Side-chain changes in a minibinder against a quercetin dioxygenase-like cupin

The target is a quercetin dioxygenase-like cupin family protein from Pseudomonadota.

Target sequence: MDSNETRSRGDSPRTTDSSRPAGADCVLAHATPQTAPEVAGRREFFRYRDLLVAQATGGRLRAQVMSASRGMSQPTGWHYHVCEAQFVYGLKGWVDLEFEDGRRVRLQAGESLLIPGGMKHNEIATSEEFELLEVTLPGEMGTVPCEKPAQLG

Starting binder sequence: GLSEAAKKLANEVAEILKKNEYTADVSEKIWDIHAKEQRAFGKTSDDALAMDIRKNKDGALVIQIDLRDKKTKKVKQRVKVIYKDGKVTIEE

Computed backbone of the complex, before any changes:
């Protein structure tokens, strides 16, 4: 498929174009560590680097790199996200997570997790140096803190 | 009639930012206040207070506070606290 598809009727000029899917409205975005700002995160030991994806997709996706350089001094606390899904991919080091159903996962570099929206979880430890890619669907999401699930005593 | 909980949280966040520069310590205080307010609010409501903190293109810090239906996830109310160069504004 090459250029844009165009249809016309009696009230406007037209050309026929078979190249692009109708409705494609994302734009190219290129982020680098030098051009994307880091911001303090929910806890002082995490930093976040925005990858310009939410802007480029009109809010359909959000992507950022979460990192630590001195590990964690305490767990992040139980919470869940208001989204359809959160996808994370390990880039450096590892992070330990626990979930409301009692599972514990060490996510290492090269591994991934899909965390459904609304699933309660808690980050409990990282390696001293740690990075992951975080992608959320949709790009607007919220965090809701919650109590430790009662079934985990 | 929408709950006043999102506006209350936004005002608390704004008061902190009027008196303090945004640092990692201040960020944790903001999230702790969010957790306290959500714990109280969430006990008796079918809605939740969701919060997100980000920077926009202009370098302003945006604290977005949503009143969301717990089941449908739909935003019933959105309040933003905007912080830039020591100035704080609230947008609804």
């Amino acid at each position: 498929m090459d250029s844009n598809e165009t249809r016309s009727r009696g009230d406007s000029p037209r050309t026929t174009d078979s190249s692009r899917p109708a409705g494609a409205d994302c734009v190219l975005a290129h982020a680098t560590p030098q051009t994307a700002p880091e911001v303090a995160g929910r806890r002082e030991f995490f930093r976040y680097r925005d990858l310009l994806v939410a802007q480029a997709t009109g809010g359909r996706l959000r992507a950022q790199v979460m990192s630590a350089s001195r590990g964690m001094s305490q767990p992040t606390g139980w919470h869940y996200h208001v989204c359809e899904a959160q996808f994370v991919y390990g880039l450096k080091g590892w992070v330990d997570l626990e979930f409301e159903d009692g599972r514990r996962v060490r996510l290492q570099a090269g591994e991934s997790l899909l965390i459904p929206g609304g699933m309660k979880h808690n980050e409990i430890a990282t390696s001293e140096e740690f990075e992951l890619l975080e992608v959320t669907l949709p790009g607007e999401m919220g965090t809701v803190p919650c109590e430790k699930p009662a079934q985990l005593g | 009639g929408l709950s006043e909980a999102a506006k209350k949280l936004a005002n608390e966040v704004a008061e902190i930012l009027k008196k303090n520069e945004y640092t990692a310590d201040v960020s944790e205080k903001i999230w702790d206040i969010h957790a306290k307010e959500q714990r109280a609010f969430g006990k008796t409501s079918d809605d939740a207070l969701a919060m997100d903190i980000r920077k926009n293109k202009d370098g302003a810090l945006v604290i977005q506070i949503d009143l969301r239906d717990k089941k449908t996830k739909k935003v019933k109310q959105r309040v933003k606290v905007i912080y830039k160069d020591g100035k704080v504004t609230i947008e609804e």

All structures and outcomes here are computed predictions rather than measurements, and real binding may differ.

What does Lys73→Leu do in a loop of the starting binder?

It brings a large predicted gain and becomes the template, the best design so far, on which further changes are made. Lysine touches only the target's Val82, while leucine also rests against Cys83, Glu84 and Pro138. A branched nonpolar side chain probably suits this mostly hydrophobic patch better than a charged one. The binder's Tyr22 and Arg68 also gain hydrogen bonds to the target backbone, at Ala40 and Glu140 respectively.

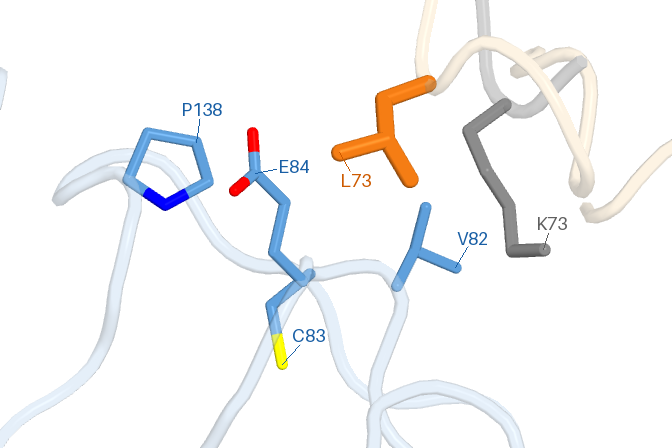
Lys73→Leu, with the old side chain in gray, the new one in orange, and target residues Val82, Cys83, Glu84 and Pro138 in blue. These views use one predicted model apiece and draw its polar contacts as dashes; a bond that most other predictions lack is treated as absent in the text.

How does Arg78→Gln fare in the binder's third strand?

It scores far below the template. Arginine forms a salt bridge with the target's Glu140, which the shorter, neutral glutamine hardly reaches. The binder's Gln64 picks up a hydrogen bond to Glu140, but that is apparently a poor substitute for the charge pair.

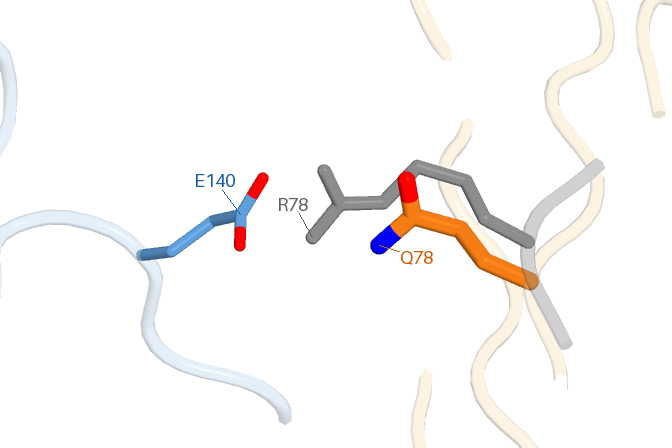
Arg78→Gln beside the target's Glu140.

What happens with Val26→Gln/Ser27→Met/Leu49→Ala/Asp52→Asn, in the binder's second helix and first strand?

The set is computed to be strongly unfavorable. In the template, Ser27 hydrogen-bonds to the backbone of the target's Gly41 and Asp52 pairs with the target's Arg62, while Val26 and Leu49 make little or no contact. The variant cannot be placed reliably on the target, so its contacts are unknown. Lost polar bonds or a disturbed binder core could be responsible.

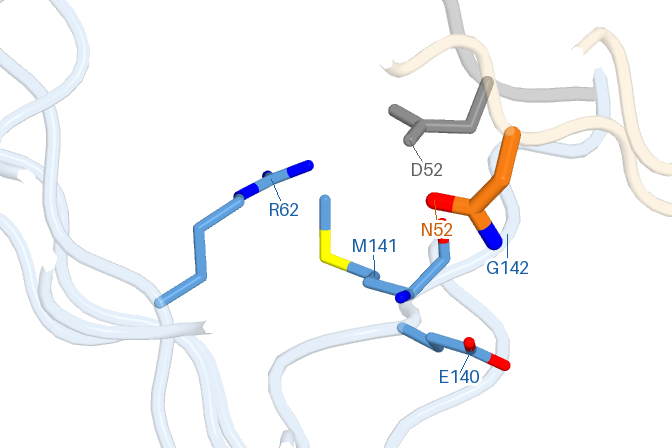
Asp52→Asn with the target's Arg62, Glu140, Met141 and Gly142.

What comes of Gly1→Met/Ser27→Glu/Gln38→Met/Arg68→Val?

This variant is predicted to bind better and becomes the template. In the second strand, Val68 keeps arginine's contact with the target's Val82 but gives up its hydrogen bond to the Glu140 backbone. In the second helix, Glu27 lies against the target's Gly41 and Arg42 without serine's hydrogen bond, and Met38 covers the target's Val144 and Pro145 as glutamine does. Position 1 has no lasting contact either way. Matching valine with valine may help, though no change is isolated here.

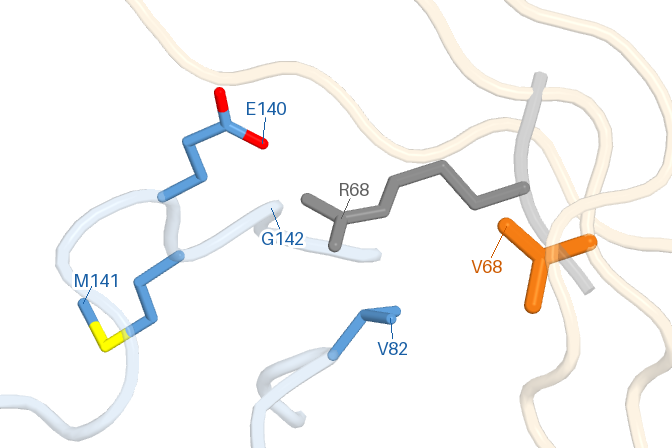
Arg68→Val near the target's Val82, Glu140, Met141 and Gly142.

What if Met38→Gln alone restores the starting residue in the second helix?

The prediction is about the same, and the template keeps methionine. Both side chains lie on the target's Val144 and Pro145, which suggests that either has the necessary reach and that the previous round's gain owes little to this position.

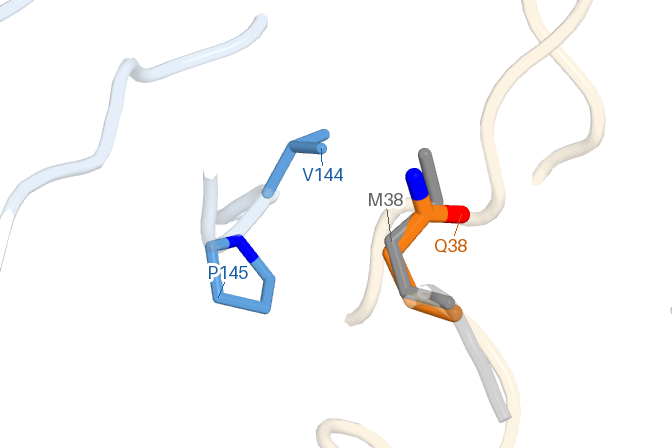
Met38→Gln next to the target's Val144 and Pro145.

How does Arg54→Lys, in the first strand, compare?

It scores roughly level with the template and is not adopted. Lysine loses arginine's close packing against the target's Glu140 but preserves the salt bridge. The extra surface of the arginine seems to add little.

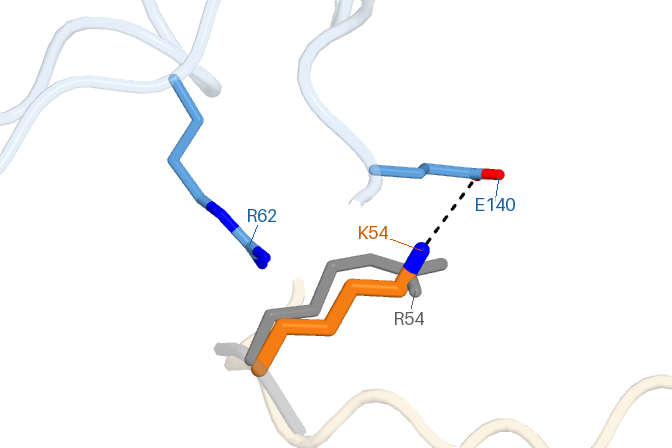
Arg54→Lys with the target's Arg62 and Glu140.

What is the effect of Glu27→Thr/Ala50→Met/Arg54→Lys?

The result is a large predicted loss. Ala50, in the first strand, sits against the target's Val82 and Gly142, and methionine extends to Thr143 and Val144 as well. Meanwhile Thr27 only grazes the target's Ala40 and Gly41, and Lys54 no longer pairs with its Glu140. Since lysine alone is tolerated, crowding at position 50 is a plausible cause, although the threonine may share the blame.

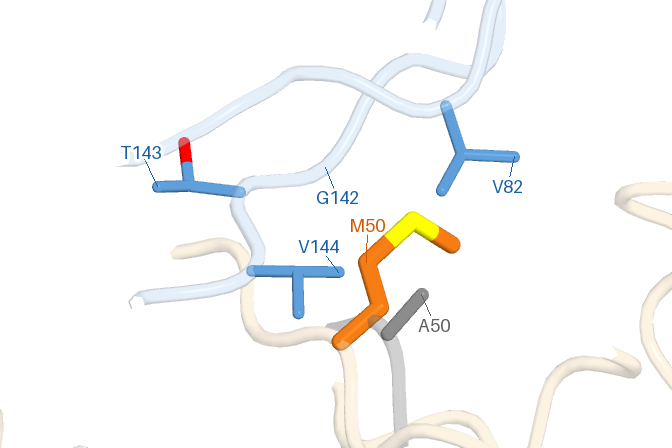
Ala50→Met among the target's Val82, Gly142, Thr143 and Val144.

And what about Ala50→Gly on its own?

It is predicted to bind much worse. Without the methyl group, the contacts with the target's Val82 and Gly142 disappear, leaving only a faint touch on Thr143 and Val144. Glycine also makes strands more flexible, which may matter beside the binder's Met51, whose backbone hydrogen-bonds to that of the target's Thr143.

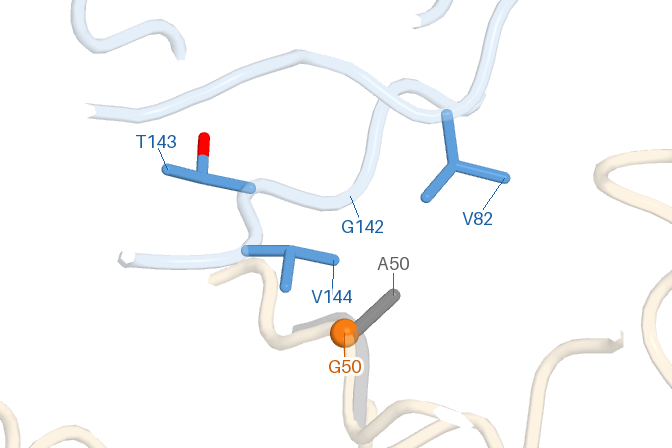
Ala50→Gly with the target's Val82, Gly142, Thr143 and Val144.

Where does Glu27→Ile/Ala35→Glu/Arg39→Gln/Ala48→Glu leave the design?

It scores below the template. Replacing Arg39, in the second helix, removes a salt bridge to the target's Glu147, and position 27 shifts from the target's Gly41 and Arg42 to Val39 and Ala40. Glu35 and Glu48 keep the alanines' contacts with the target's Pro145 and Val144, respectively, but put charges against nonpolar side chains. Either that mismatch or the missing bridge could account for the loss.

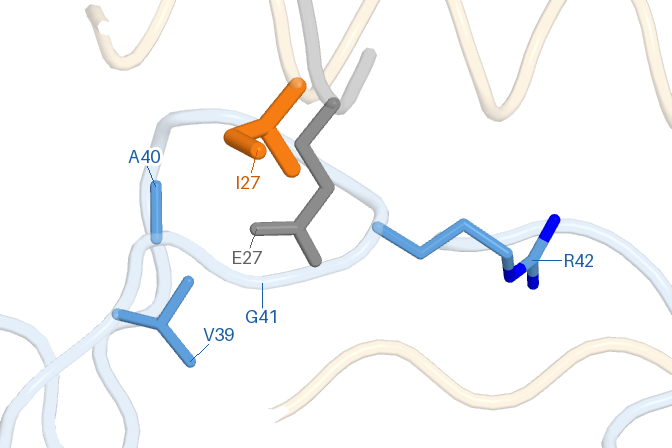
Glu27→Ile alongside the target's Val39, Ala40, Gly41 and Arg42.

How does the binder respond to His34→Leu/Arg39→Ser/Asp52→Asn?

The combination is computed to be unfavorable. In the second helix, Leu34 loses histidine's contact with the target's Pro145, and Ser39 cannot form the salt bridge to its Glu147. Asn52 still hydrogen-bonds to the backbone of the target's Met141 but lacks the charge to pair with Arg62. The lost charge pairs are likely contributors, though their effects cannot be separated from that of the leucine.

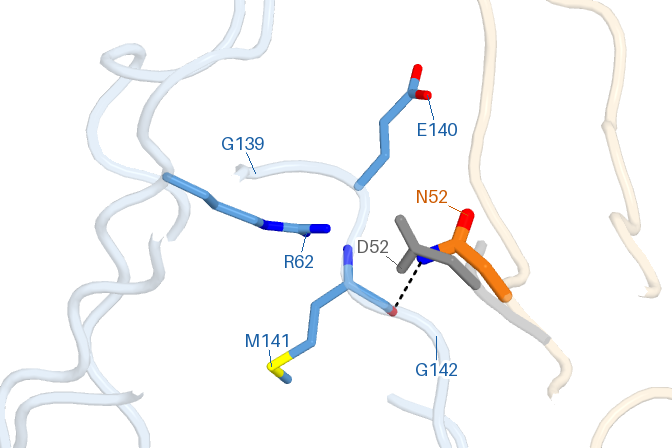
Asp52→Asn near the target's Arg62, Glu140 and Met141.

What follows from Ala24→Val/Ala35→Met/Gln64→Asn/Val68→Phe, in the second helix and second strand?

A large predicted loss follows. Phe68 reaches beyond the target's Val82 to Tyr80 and Val144, while the shorter Asn64 drops glutamine's hydrogen bond to the target's Glu140. Position 24 stays marginal, and position 35 stays on the target's Pro145. The binder as a whole moves, and its Asp52 separates from the target's Arg62. The bulky ring may force that movement, but it is not tested alone.

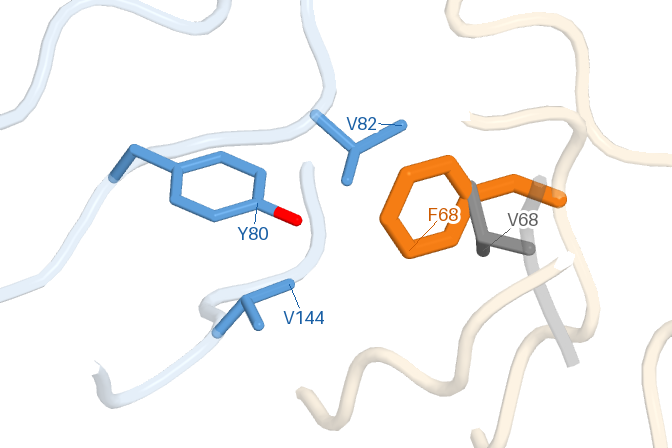
Val68→Phe with the target's Tyr80, Val82 and Val144.

What does Asp52→Val do by itself in the first strand?

It is predicted to bind worse. Aspartate makes both a salt bridge with the target's Arg62 and a hydrogen bond to the Met141 backbone, whereas valine merely leans on the target's Glu140. This site appears to reward a carboxylate more than nonpolar contact, in keeping with the losses in both rounds containing Asn52.

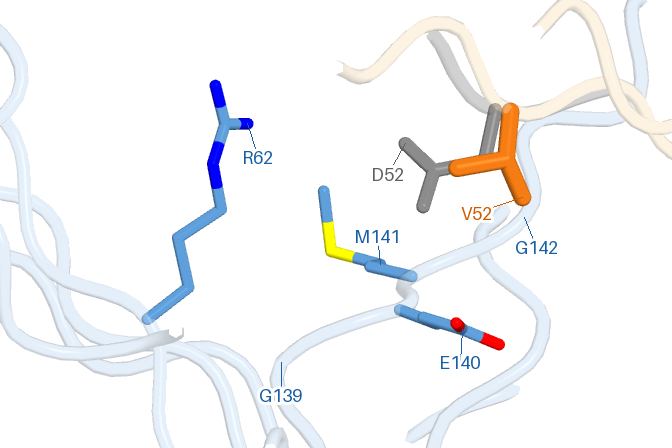
Asp52→Val beside the target's Arg62, Glu140 and Met141.

How does Trp31→Pro/Ala50→Met/Met51→Leu turn out?

It scores far below the template. Before the changes, Trp31 in the second helix rests on the target's Arg42 and Thr143, Ala50 fits against its Val82 and Gly142, and Met51 pairs backbone to backbone with Thr143. Afterward no dependable bound arrangement emerges, so any explanation is tentative. Proline may disrupt the helix, and methionine at position 50 may obstruct the strand pairing.

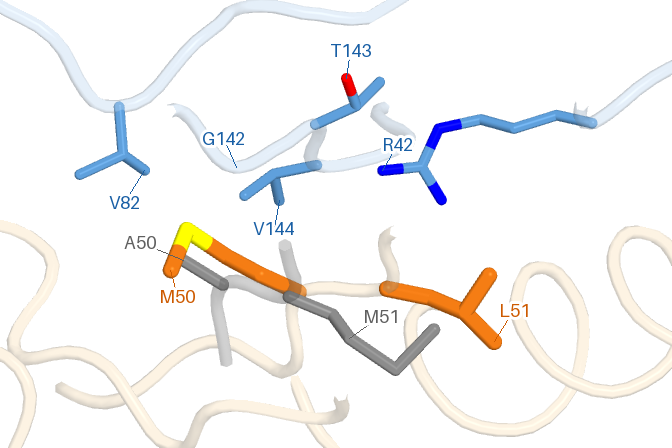
Ala50→Met/Met51→Leu with the target's Arg42, Val82, Gly142, Thr143 and Val144.

What is predicted for Glu27→Gln in the second helix?

It is computed to be about neutral, and the template stands. Where glutamate rests against the target's Gly41 and Arg42, glutamine hydrogen-bonds to the backbone of Ala40 and Gly41. Elsewhere the binder's Arg39 loses its salt bridge to the target's Glu147, so the effects may cancel.

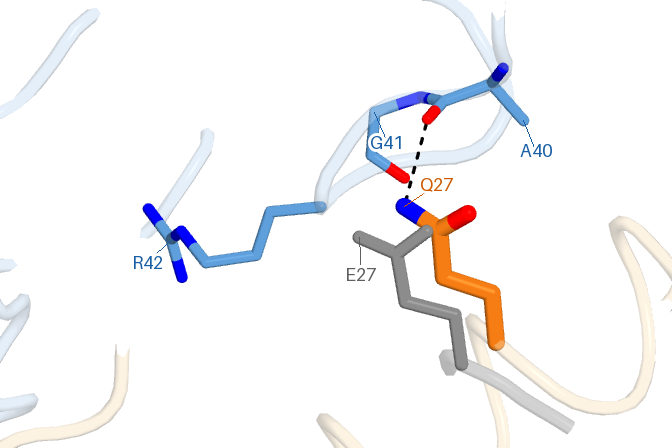
Glu27→Gln next to the target's Ala40, Gly41 and Arg42.

What results from Trp31→Lys/Ala50→Ile/Met51→Gln/Lys70→Phe?

The variant is predicted to bind much worse. Phe70 spreads over the target's Tyr80, Val82, Gly117 and Gly118, where lysine scarcely meets Tyr80. Lys31 hydrogen-bonds to the backbone of the target's Arg42 but leaves Thr143, and Ile50 keeps alanine's partners. However, the binder shifts and position 51 loses its backbone bond to the target's Thr143. Extra bulk at position 50 may pry the strands apart, a cost the new aromatic contacts apparently cannot repay.

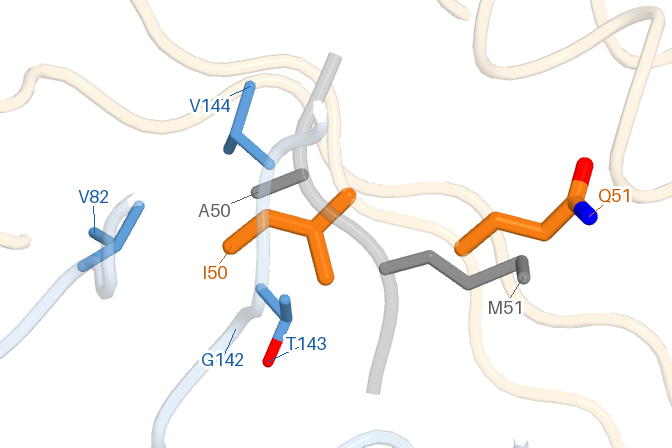
Ala50→Ile/Met51→Gln near the target's Val82, Gly142, Thr143 and Val144.

How does Asp25→Lys/Glu27→Ser/Trp31→Ser fare, all within the second helix?

It scores above the template and replaces it. Ser27 regains the hydrogen bond to the backbone of the target's Gly41. Ser31 gives up tryptophan's contact with the target's Thr143 but stays against Arg42 and bonds to its backbone. Lys25 just brushes the target's Glu44, where aspartate has no lasting contact, and the binder's Tyr22 again bonds to the target's Ala40. Small hydroxyl side chains may let the helix settle against this target loop, though the credit belongs to the set.

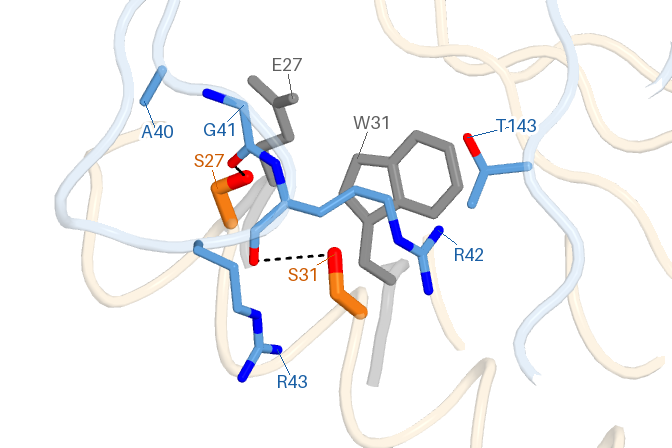
Glu27→Ser/Trp31→Ser with the target's Ala40, Gly41, Arg42, Arg43 and Thr143.

What does Ser27→Gln/Glu28→Trp/Met51→Tyr do to this template?

It produces a predicted loss. Gln27 lacks serine's hydrogen bond to the target's Gly41. Trp28 still lies on the target's Arg43 and Glu44, but without glutamate's salt bridge to the former or hydrogen bond to the latter's backbone. Tyr51 preserves the strand pairing and adds a hydrogen bond to the target's Arg42, which seems too little to offset the polar bonds lost along the helix.

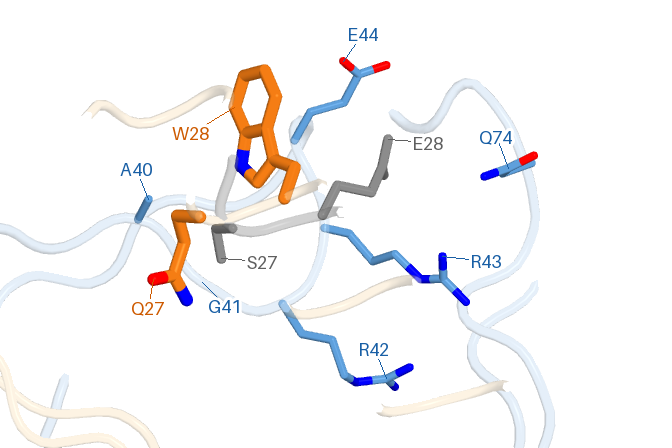
Ser27→Gln/Glu28→Trp beside the target's Ala40, Gly41, Arg42, Arg43 and Glu44.

What happens with Ala48→Leu in the first strand?

It is computed to be unfavorable. Alanine tucks against the target's Val144, whereas leucine meets Tyr80 instead, and the binder's Asp52 loses its hydrogen bond to the target's Met141. The larger side chain probably fits alanine's space poorly and nudges the strand.

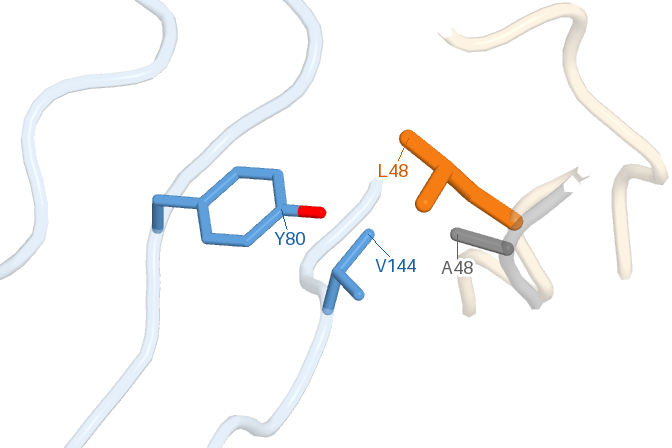
Ala48→Leu with the target's Tyr80 and Val144.

Which design comes out best overall?

It is the template established by Asp25→Lys/Glu27→Ser/Trp31→Ser, and it is predicted to bind far better than the starting binder. Its net changes are Gly1→Met/Asp25→Lys/Trp31→Ser/Gln38→Met/Arg68→Val/Lys73→Leu, with position 27 back at serine, and its interface is modelled with confidence.

Final binder sequence: MLSEAAKKLANEVAEILKKNEYTAKVSEKISDIHAKEMRAFGKTSDDALAMDIRKNKDGALVIQIDLVDKKTLKVKQRVKVIYKDGKVTIEE

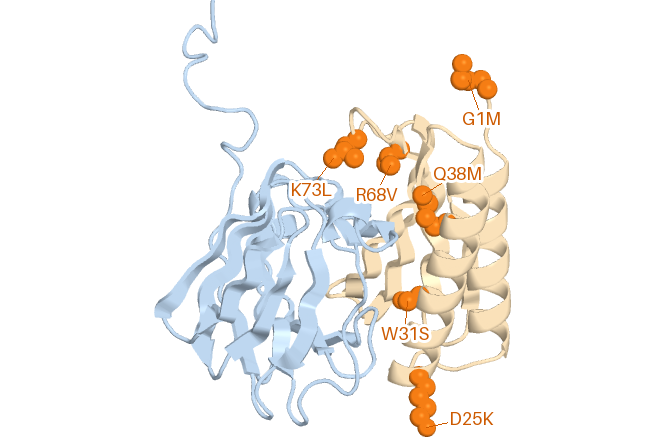
The whole final complex, with the target in pale blue, the binder in pale orange and the side chains that differ from the start as orange spheres.

What does this target want from a binder?

The predictions favor a binder strand that pairs with the target's Thr143 through the backbone of position 51, with alanine nearby at positions 48 and 50. Glycine at 50 is strongly disfavored, and larger residues there appear only in combinations with large predicted losses. Around that strand they favor complementary charges, most clearly Arg78 for the target's Glu140 and Asp52 for its Arg62. Grouped changes give weaker support to Arg39 for the target's Glu147 and Glu28 for its Arg43.

Along the second helix, the best design uses serines at 27 and 31 to bond to the target backbone at Gly41 and Arg42, while His34, Ala35 and Met38 cover the target's Pro145. Glutamine serves about as well at 38. Near the target's Val82, the predictions favor moderate nonpolar side chains: Val68 as part of a set, and Leu73 as a large gain on its own, although its contacts are not among the steady ones in the final model.

The predictions argue against removing these charge pairs, crowding the paired strand, or adding bulky side chains that gain contact at the expense of backbone hydrogen bonds and salt bridges.